Side-chain swaps in a nanobody against a cold shock domain-containing protein

The target was a cold shock domain-containing protein from Gammaproteobacteria.

Target sequence: MLTAVLLTSTTSAPADDEDEDEETAEYDSDDFEEGTVKWFNTKKGYGFITRDQGDDIFVHFRNIKGQGRRSLNDGQKVTYVVIEGDKGLQADHVSPLG

Starting nanobody: EVQLVESGGGLVQPGGSLTLSCAASGFTSSYRDYAWYRQAPGKKRELVAGVDVMGDPRYMDSVKGRFTISRDNAKNSVYLQMNSLRAEDTAVYYCAAEEYTPSRGLTEYWGQGTLVTVSS

Co-folded model of the target and the binder:
Amino acid sequence: MLTAVLLTSTTSAPADDEDEDEETAEYDSDDFEEGTVKWFNTKKGYGFITRDQGDDIFVHFRNIKGQGRRSLNDGQKVTYVVIEGDKGLQADHVSPLG
Amino acid sequence: EVQLVESGGGLVQPGGSLTLSCAASGFTSSYRDYAWYRQAPGKKRELVAGVDVMGDPRYMDSVKGRFTISRDNAKNSVYLQMNSLRAEDTAVYYCAAEEYTPSRGLTEYWGQGTLVTVSS
């Protein structure tokens, strides 16, 4: 069970219509992969997801959907997209599966 | 083989500036935090500044506003810009790295140090 990690909503932040500021590209449903959190260090705020194809991909808390300091549990099933950063491949738009 | 090689140390007058560089090589992963530590004679080694895998810096209180850490991932290099130097900044400065890998988690590496002397 996720003990210290509840996605908290800020009570009013979003000036709502930003999604409007979302004229940027959106990911296609086909861009999302499923995987399993290999480990996540809550204190450092990052870890690795094992992709279904077997290799591991880096995840940082800022790329987990939600607000505040997000985290994941070891063994948790997630969905995410793969992006190419300056350090190599990373997971983005990471969400719990379920 | 992982290597961290510091350079840029030397003698400087109080109020002066120096830039330390750290060349990193031999890592198997691109996911690393870097830090500069220092050790003055007779004192414990202390964290001076760090920059994490996402590029976020942190500083010890006595150097905030005077020192700036940065990293250049394309060159595998880490820098410490030191301004407004004081006699108490005299120390051997060490570059350190924490490498994250899926299988090992965290591994720590250290350079051999570069001497900074702040003196008239």
């Amino acid at each position: 069970m996720l003990t210290a990690v509840l996605l908290t909503s800020t009570t009013s932040a979003p000036a709502d219509d930003e999604d409007e500021d979302e004229e940027t590209a959106e990911y296609d449903s086909d861009d999302f992969e499923e995987g399993t959190v290999k480990w996540f260090n809550t204190k450092k705020g990052y870890g690795f997801i094992t992709r279904d194809q077997g290799d591991d991909i880096f995840v940082h808390f800022r790329n987990i959907k939600g607000q505040g300091r997000r985290s994941l549990n070891d063994g948790q099933k997630v969905t995410y997209v793969v992006i190419e950063g300056d350090k190599g491949l990373q997971a983005d738009h990471v969400s719990p599966l379920g | 083989e992982v290597q961290l090689v510091e350079s840029g140390g030397g003698l400087v007058q109080p109020g002066g500036s120096l830039t330390l560089s750290c060349a990193a090589s031999g890592f198997t992963s691109s996911y690393r935090d870097y830090a500069w530590y220092r050790q003055a004679p007779g004192k414990k080694r202390e964290l001076v500044a760090g920059v994490d895998v996402m590029g976020d810096p942190r500083y010890m209180d006595s150097v905030k506003g005077r020192f700036t850490i940065s990293r250049d991932n394309a060159k595998n290099s880490v820098y410490l810009q030191m301004n407004s130097l004081r006699a108490e900044d005299t120390a051997v400065y060490y570059c350190a790295a924490e490498e994250y890998t899926p299988s090992r988690g965290l591994t720590e590496y250290w350079g051999q140090g570069t001497l900074v002397t702040v003196s008239s």

Every structure and outcome here was computed, and none was measured.

Variant 1. Leucine in place of the binder's Thr101, in CDR3, was predicted to make it less sticky toward the target than the starting design. Threonine had only grazed the target's Trp39 and Phe48, and with leucine no reliable pose emerged. Such light contacts explained little, though the small, beta-branched threonine may have helped shape the loop.

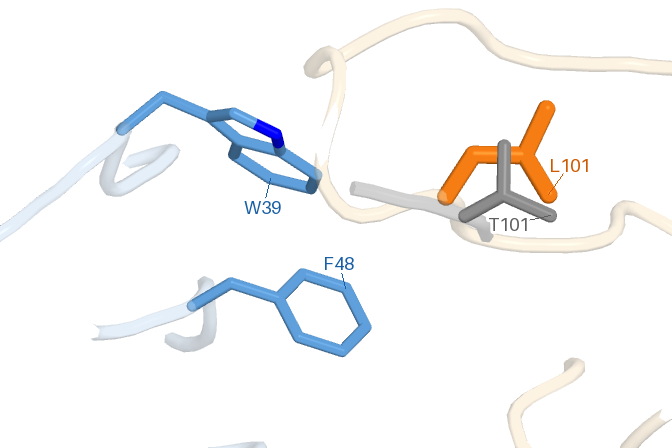
Leucine (orange) in place of Thr101 (gray), laid onto the earlier pose, with target Trp39 and Phe48 (blue). Dashes in these pictures mark polar contacts in a single prediction; the discussion ignores those that don't recur across predictions.

Variant 2. For tryptophan in place of Glu98 in CDR3, the predicted binding outcome against the running best, still the starting design, was a loss. Glutamate had formed a salt bridge with the target's Lys44, and the variant could not be placed with confidence. A bulky, neutral ring was probably a poor partner for that lysine's charged tip.

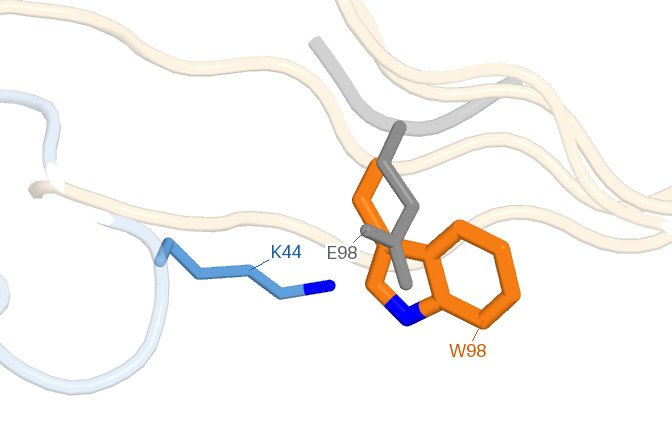
Tryptophan in place of Glu98, with target Lys44.

Variant 3. The variant with threonine in place of Ser103 in CDR3 was predicted to bind about as well as the running best. Serine had made no lasting contact, and threonine only brushed the target's Lys38. The swap preserved the hydroxyl and added a methyl group that apparently found little to do, so serine stayed.

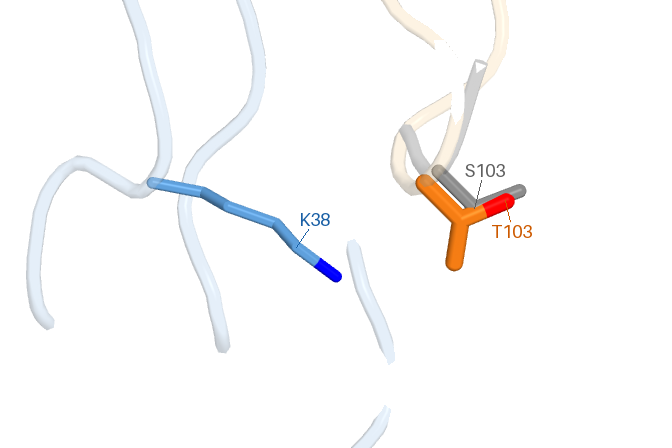
Threonine in place of Ser103, with target Lys38.

Variant 4. Isoleucine in place of Tyr31 in CDR1 greatly destabilized the modelled complex. Tyrosine had rested against the target's Phe48, Phe58 and Lys87 while hydrogen bonding to the backbone of Leu89. The variant had no dependable pose. Isoleucine is shorter and has no polar tip, so the loss of both reach and a hydrogen bond was a plausible cause.

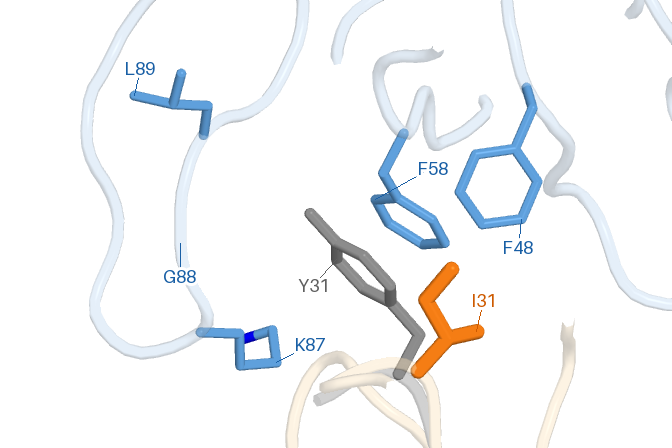
Isoleucine in place of Tyr31, laid onto the earlier pose, with target Phe48, Phe58, Lys87 and Leu89.

Variant 5. Once alanine stood in place of the binder's Ser103, predicted affinity was lower. The binding geometry became uncertain, and the contacts offered no reason, since serine had no steady partner on the target. Because threonine had been tolerated, a hydroxyl here may have supported the conformation of CDR3 itself.

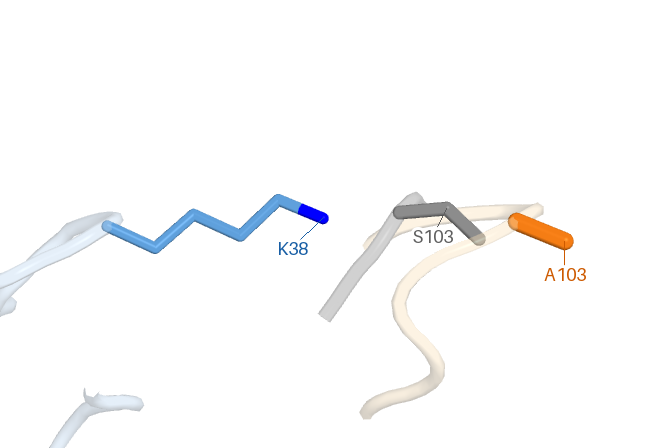
Alanine in place of Ser103, laid onto the earlier pose, with target Lys38.

Variant 6. With asparagine in place of Gly105 in CDR3, the complex was predicted to form about as readily. Glycine had lightly touched the target's Trp39, whereas asparagine found no consistent partner. The binder shifted, and its Val53 in CDR2 lost both packing and a backbone hydrogen bond with the target's Lys87. Those contacts seemed dispensable, but the starting design remained the running best.

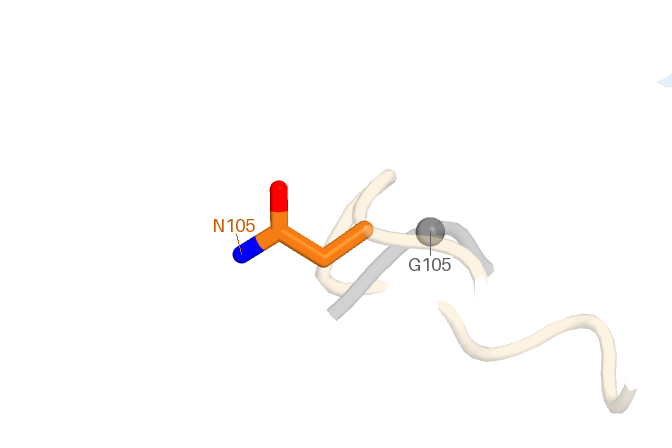
Asparagine in place of Gly105, with the old binder laid onto the new pose and no target residue near enough to draw.

Variant 7. Isoleucine in place of Tyr100 in CDR3 rendered the binder stickier toward the target in the prediction. Tyrosine had lain against the target's Trp39, Lys44 and Tyr46, hydrogen bonding to the last two. Isoleucine settled against Tyr46 and Phe48. Elsewhere, binder Tyr31 left target Phe48, and binder Asp33 lost its hydrogen bond to target Tyr46. A compact hydrocarbon apparently suited these aromatic rings well enough to outweigh the lost bonds. Ile100 was carried forward.

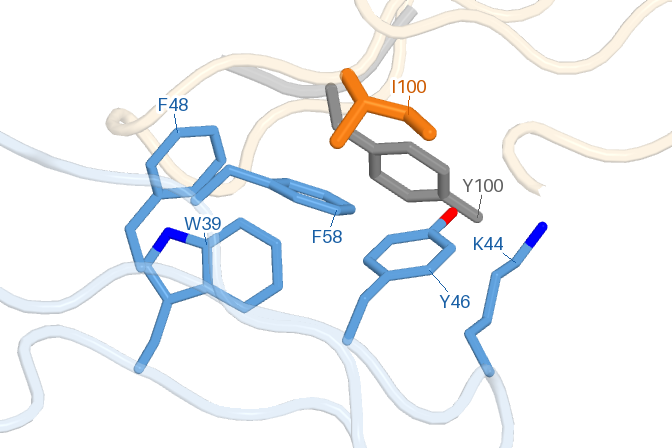
Isoleucine in place of Tyr100, with target Trp39, Lys44, Tyr46 and Phe48.

Variant 8. Against the new running best, the computed binding outcome for glutamine in place of the binder's Glu98 was a wash. The salt bridge to the target's Lys44 became a hydrogen bond. Binder Asp33 gained packing and a hydrogen bond with target Tyr46, and binder Ile100 reached target Trp39. Either a neutral polar partner was enough for the lysine, or these gains offset the missing charge. Glutamate stayed.

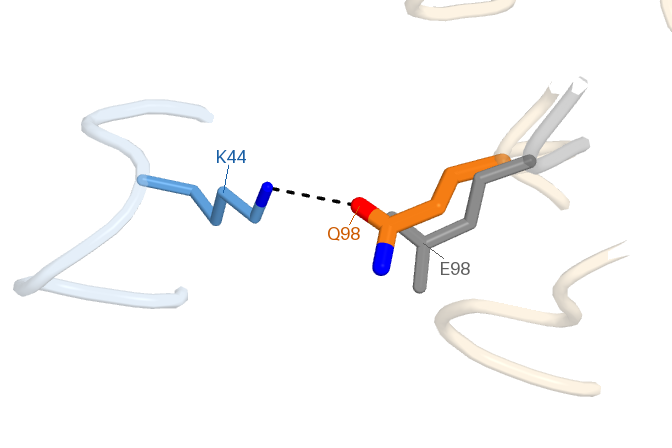
Glutamine in place of Glu98, with target Lys44.

Variant 9. The variant with arginine in place of the binder's Tyr31 was predicted to bind better. Like tyrosine, arginine leaned on the target's Phe58 and Lys87 and hydrogen bonded to the Leu89 backbone. Binder Asp33 recovered its bond to target Tyr46, while binder Val53 left target Phe58. The similar contacts did not settle the reason, but a flat guanidinium group on a flexible chain may have met the same partners more comfortably. Arg31 joined the running best.

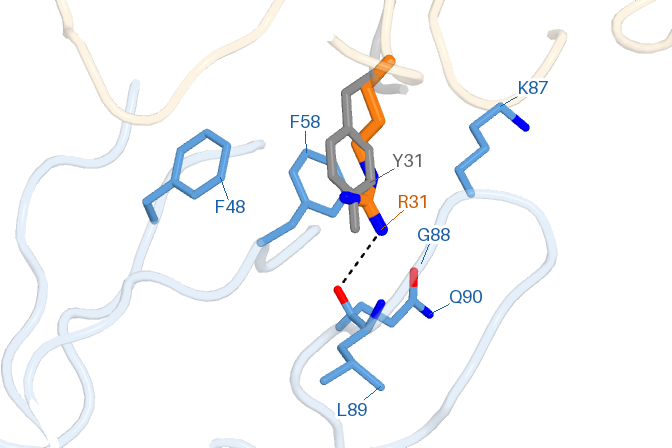
Arginine in place of Tyr31, with target Phe48, Phe58, Lys87 and Leu89.

Variant 10. Isoleucine in place of Leu106 in CDR3 stabilized the modelled complex. Leucine had only skimmed the target's Lys44 and Tyr46, but isoleucine nestled against both, along with Trp39 and Asn41. Binder Ile100 also gained contact with Trp39, while binder Arg104 gave up that ring and a salt bridge to target Asp74. Moving the branch closer to the backbone seemed to fit the same atoms more snugly to this surface. Ile106 was kept.

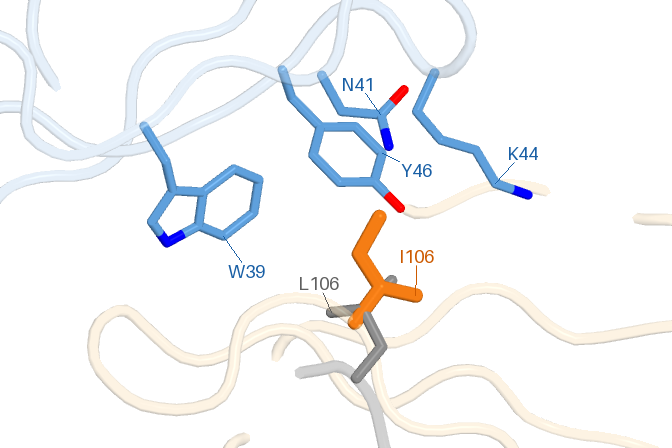
Isoleucine in place of Leu106, with target Trp39, Asn41, Lys44 and Tyr46.

Variant 11. With leucine in place of Pro102 in CDR3, expected affinity was far lower. Leucine retained proline's backbone hydrogen bond to the target's Trp39 and its packing against the target's Phe48 and Asp56. Binder Arg104 regained target Trp39 and Asp74, but binder Asp33 and Val53 both lost their hold on target Tyr46. Proline's ring restricts the backbone, so it may have mattered by keeping the wider interface aligned.

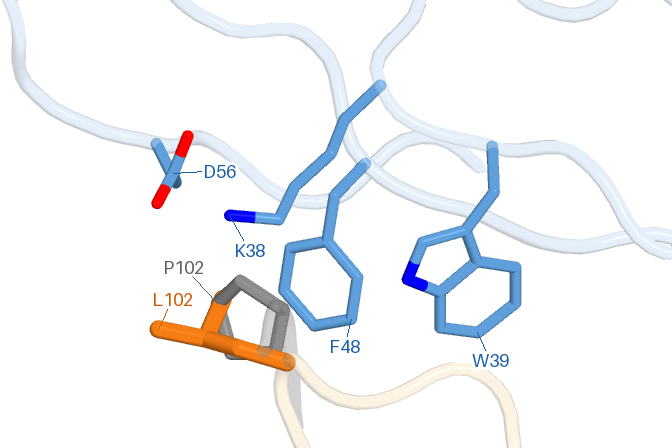
Leucine in place of Pro102, with target Lys38, Trp39, Phe48 and Asp56.

Variant 12. With leucine in place of the binder's Ile100, the complex was predicted to form much less readily. Isoleucine had spanned the target's Trp39, Tyr46 and Phe48, while leucine held only Tyr46. A new backbone hydrogen bond from binder Thr101 to target Trp39 did not compensate. Since the two side chains match in size and are similarly hydrophobic, shape was the likely difference.

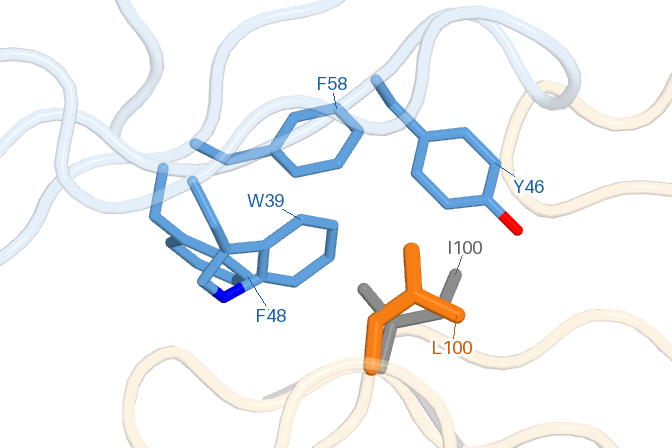
Leucine in place of Ile100, with target Trp39, Tyr46, Phe48 and Phe58.

Variant 13. Lysine in place of the binder's Arg31 was predicted to leave it far less sticky toward the target. Lysine stayed against the target's Phe58 but lost the contact with Lys87 and the hydrogen bond to the Leu89 backbone. Positive charge alone was evidently not enough. Arginine and tyrosine both offer a flat group and a distant hydrogen bond donor, a combination that lysine lacks.

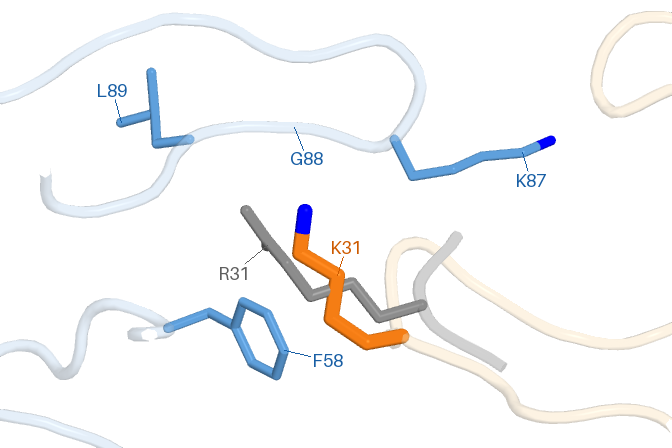
Lysine in place of Arg31, with the old binder laid onto the new pose beside target Phe58, Lys87 and Leu89.

Variant 14. For aspartate in place of Ser30 in CDR1, predicted binding came out level with the running best. Both residues made only glancing contact with the target's Lys87. An acid near a lysine can form a salt bridge, but none appeared here, and the swap was not kept.

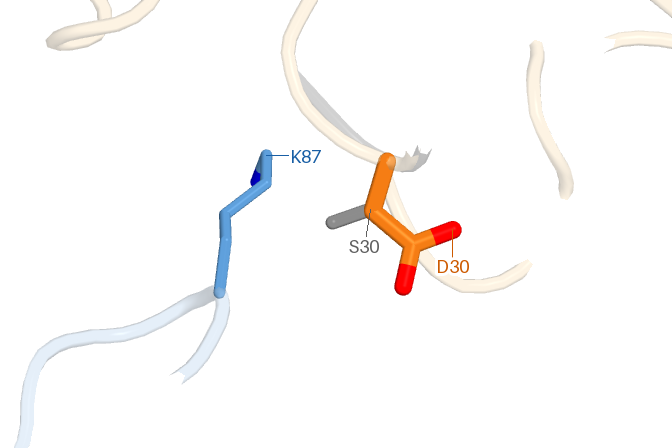
Aspartate in place of Ser30, with the old binder laid onto the new pose beside target Lys87.

Variant 15. The variant with arginine in place of the binder's Ile100 was expected to bind far worse. Where isoleucine had sat against the target's Trp39, Tyr46 and Phe48, arginine yielded no trustworthy pose. A long, charged chain probably fitted this aromatic patch poorly, and the target's nearby Lys44 may have repelled it.

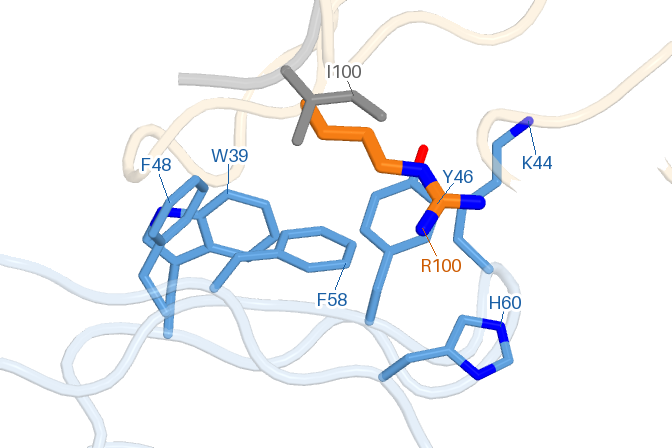
Arginine in place of Ile100, laid onto the earlier pose, with target Trp39, Lys44, Tyr46 and Phe48.

Variant 16. Isoleucine in place of Met54 in CDR2 left the computed stability of the complex about unchanged. Methionine had rested on the target's His60, and isoleucine touched both His60 and Arg62. The extra contact brought no clear benefit, suggesting that either hydrophobic shape served here. Methionine stayed.

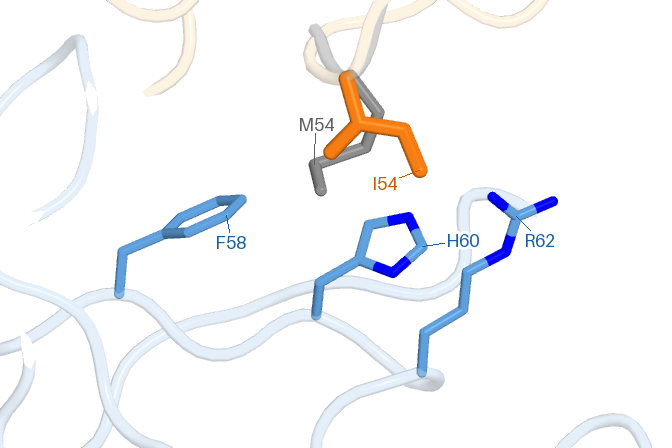
Isoleucine in place of Met54, with target Phe58, His60 and Arg62.

Variant 17. Once tyrosine was back in place of the binder's Ile100, predicted affinity was much lower. Isoleucine's fit against the target's Trp39, Tyr46 and Phe48 gave way to an uncertain pose. Tyrosine had been accommodated in the starting design, but Arg31 and Ile106 had arrived since then, and the altered interface may have left less room for its ring.

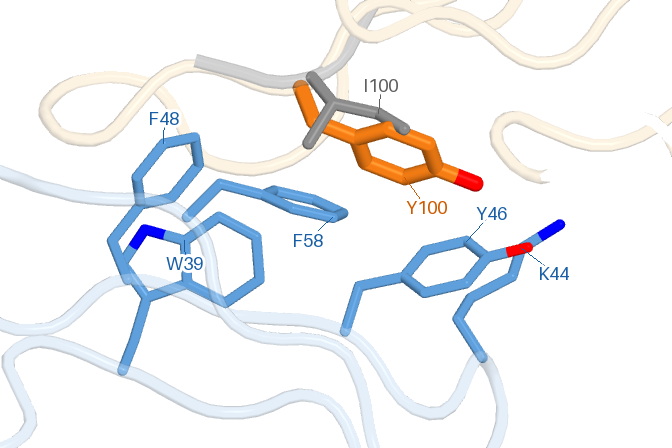
Tyrosine in place of Ile100, with target Trp39, Lys44, Tyr46 and Phe48.

Variant 18. With isoleucine in place of the binder's Arg31, the complex was computed to form far less readily. Isoleucine lay against the target's Phe48 and Phe58 but missed Lys87 and the Leu89 backbone. The binder shifted, and its Asp33 lost a salt bridge to target Lys44 and packing against target Tyr46. As with the earlier isoleucine here, hydrophobicity seemed no substitute for reach and a hydrogen bond.

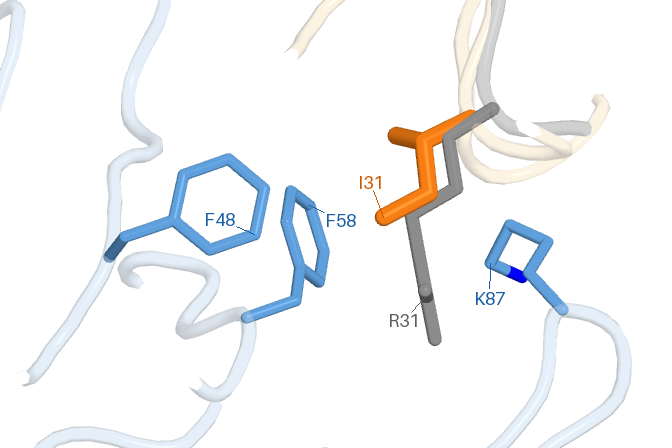
Isoleucine in place of Arg31, with the old binder laid onto the new pose beside target Phe48, Phe58 and Lys87.

The overall best design carried arginine in place of Tyr31, isoleucine in place of Tyr100 and isoleucine in place of Leu106. It was predicted to bind far better than the start, with moderate confidence in the modelled interface.

Final sequence: EVQLVESGGGLVQPGGSLTLSCAASGFTSSRRDYAWYRQAPGKKRELVAGVDVMGDPRYMDSVKGRFTISRDNAKNSVYLQMNSLRAEDTAVYYCAAEEITPSRGITEYWGQGTLVTVSS

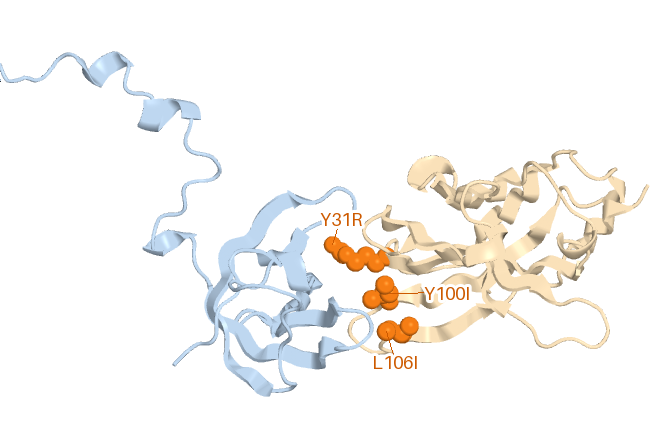
The final complex, with the target pale blue, the binder pale orange, and binder Arg31, Ile100 and Ile106 as orange spheres.

The predictions favored a binder that covered the target's aromatic Trp39, Tyr46 and Phe48 with compact hydrophobic side chains: isoleucine at 100 and 106, and proline at 102. At binder position 31 they favored a long side chain with a flat hydrogen-bonding end, arginine ahead of tyrosine, lying against the target's Phe58 and Lys87 and reaching the Leu89 backbone.

Around that core, binder Asp33 and Glu98 paired with target Lys44, and binder Asp56 with target Arg62, while binder Val53 and Met54 rested on target Tyr46 and His60, respectively. Of these, only 98 and 54 were varied, tolerating glutamine and isoleucine in turn.

The predictions argued against leucine, arginine or tyrosine at binder position 100, lysine or isoleucine at 31, tryptophan at 98, leucine at 101 or 102, and removing the hydroxyl at 103. On this target, they favored a close match of shape over simply adding bulk or charge.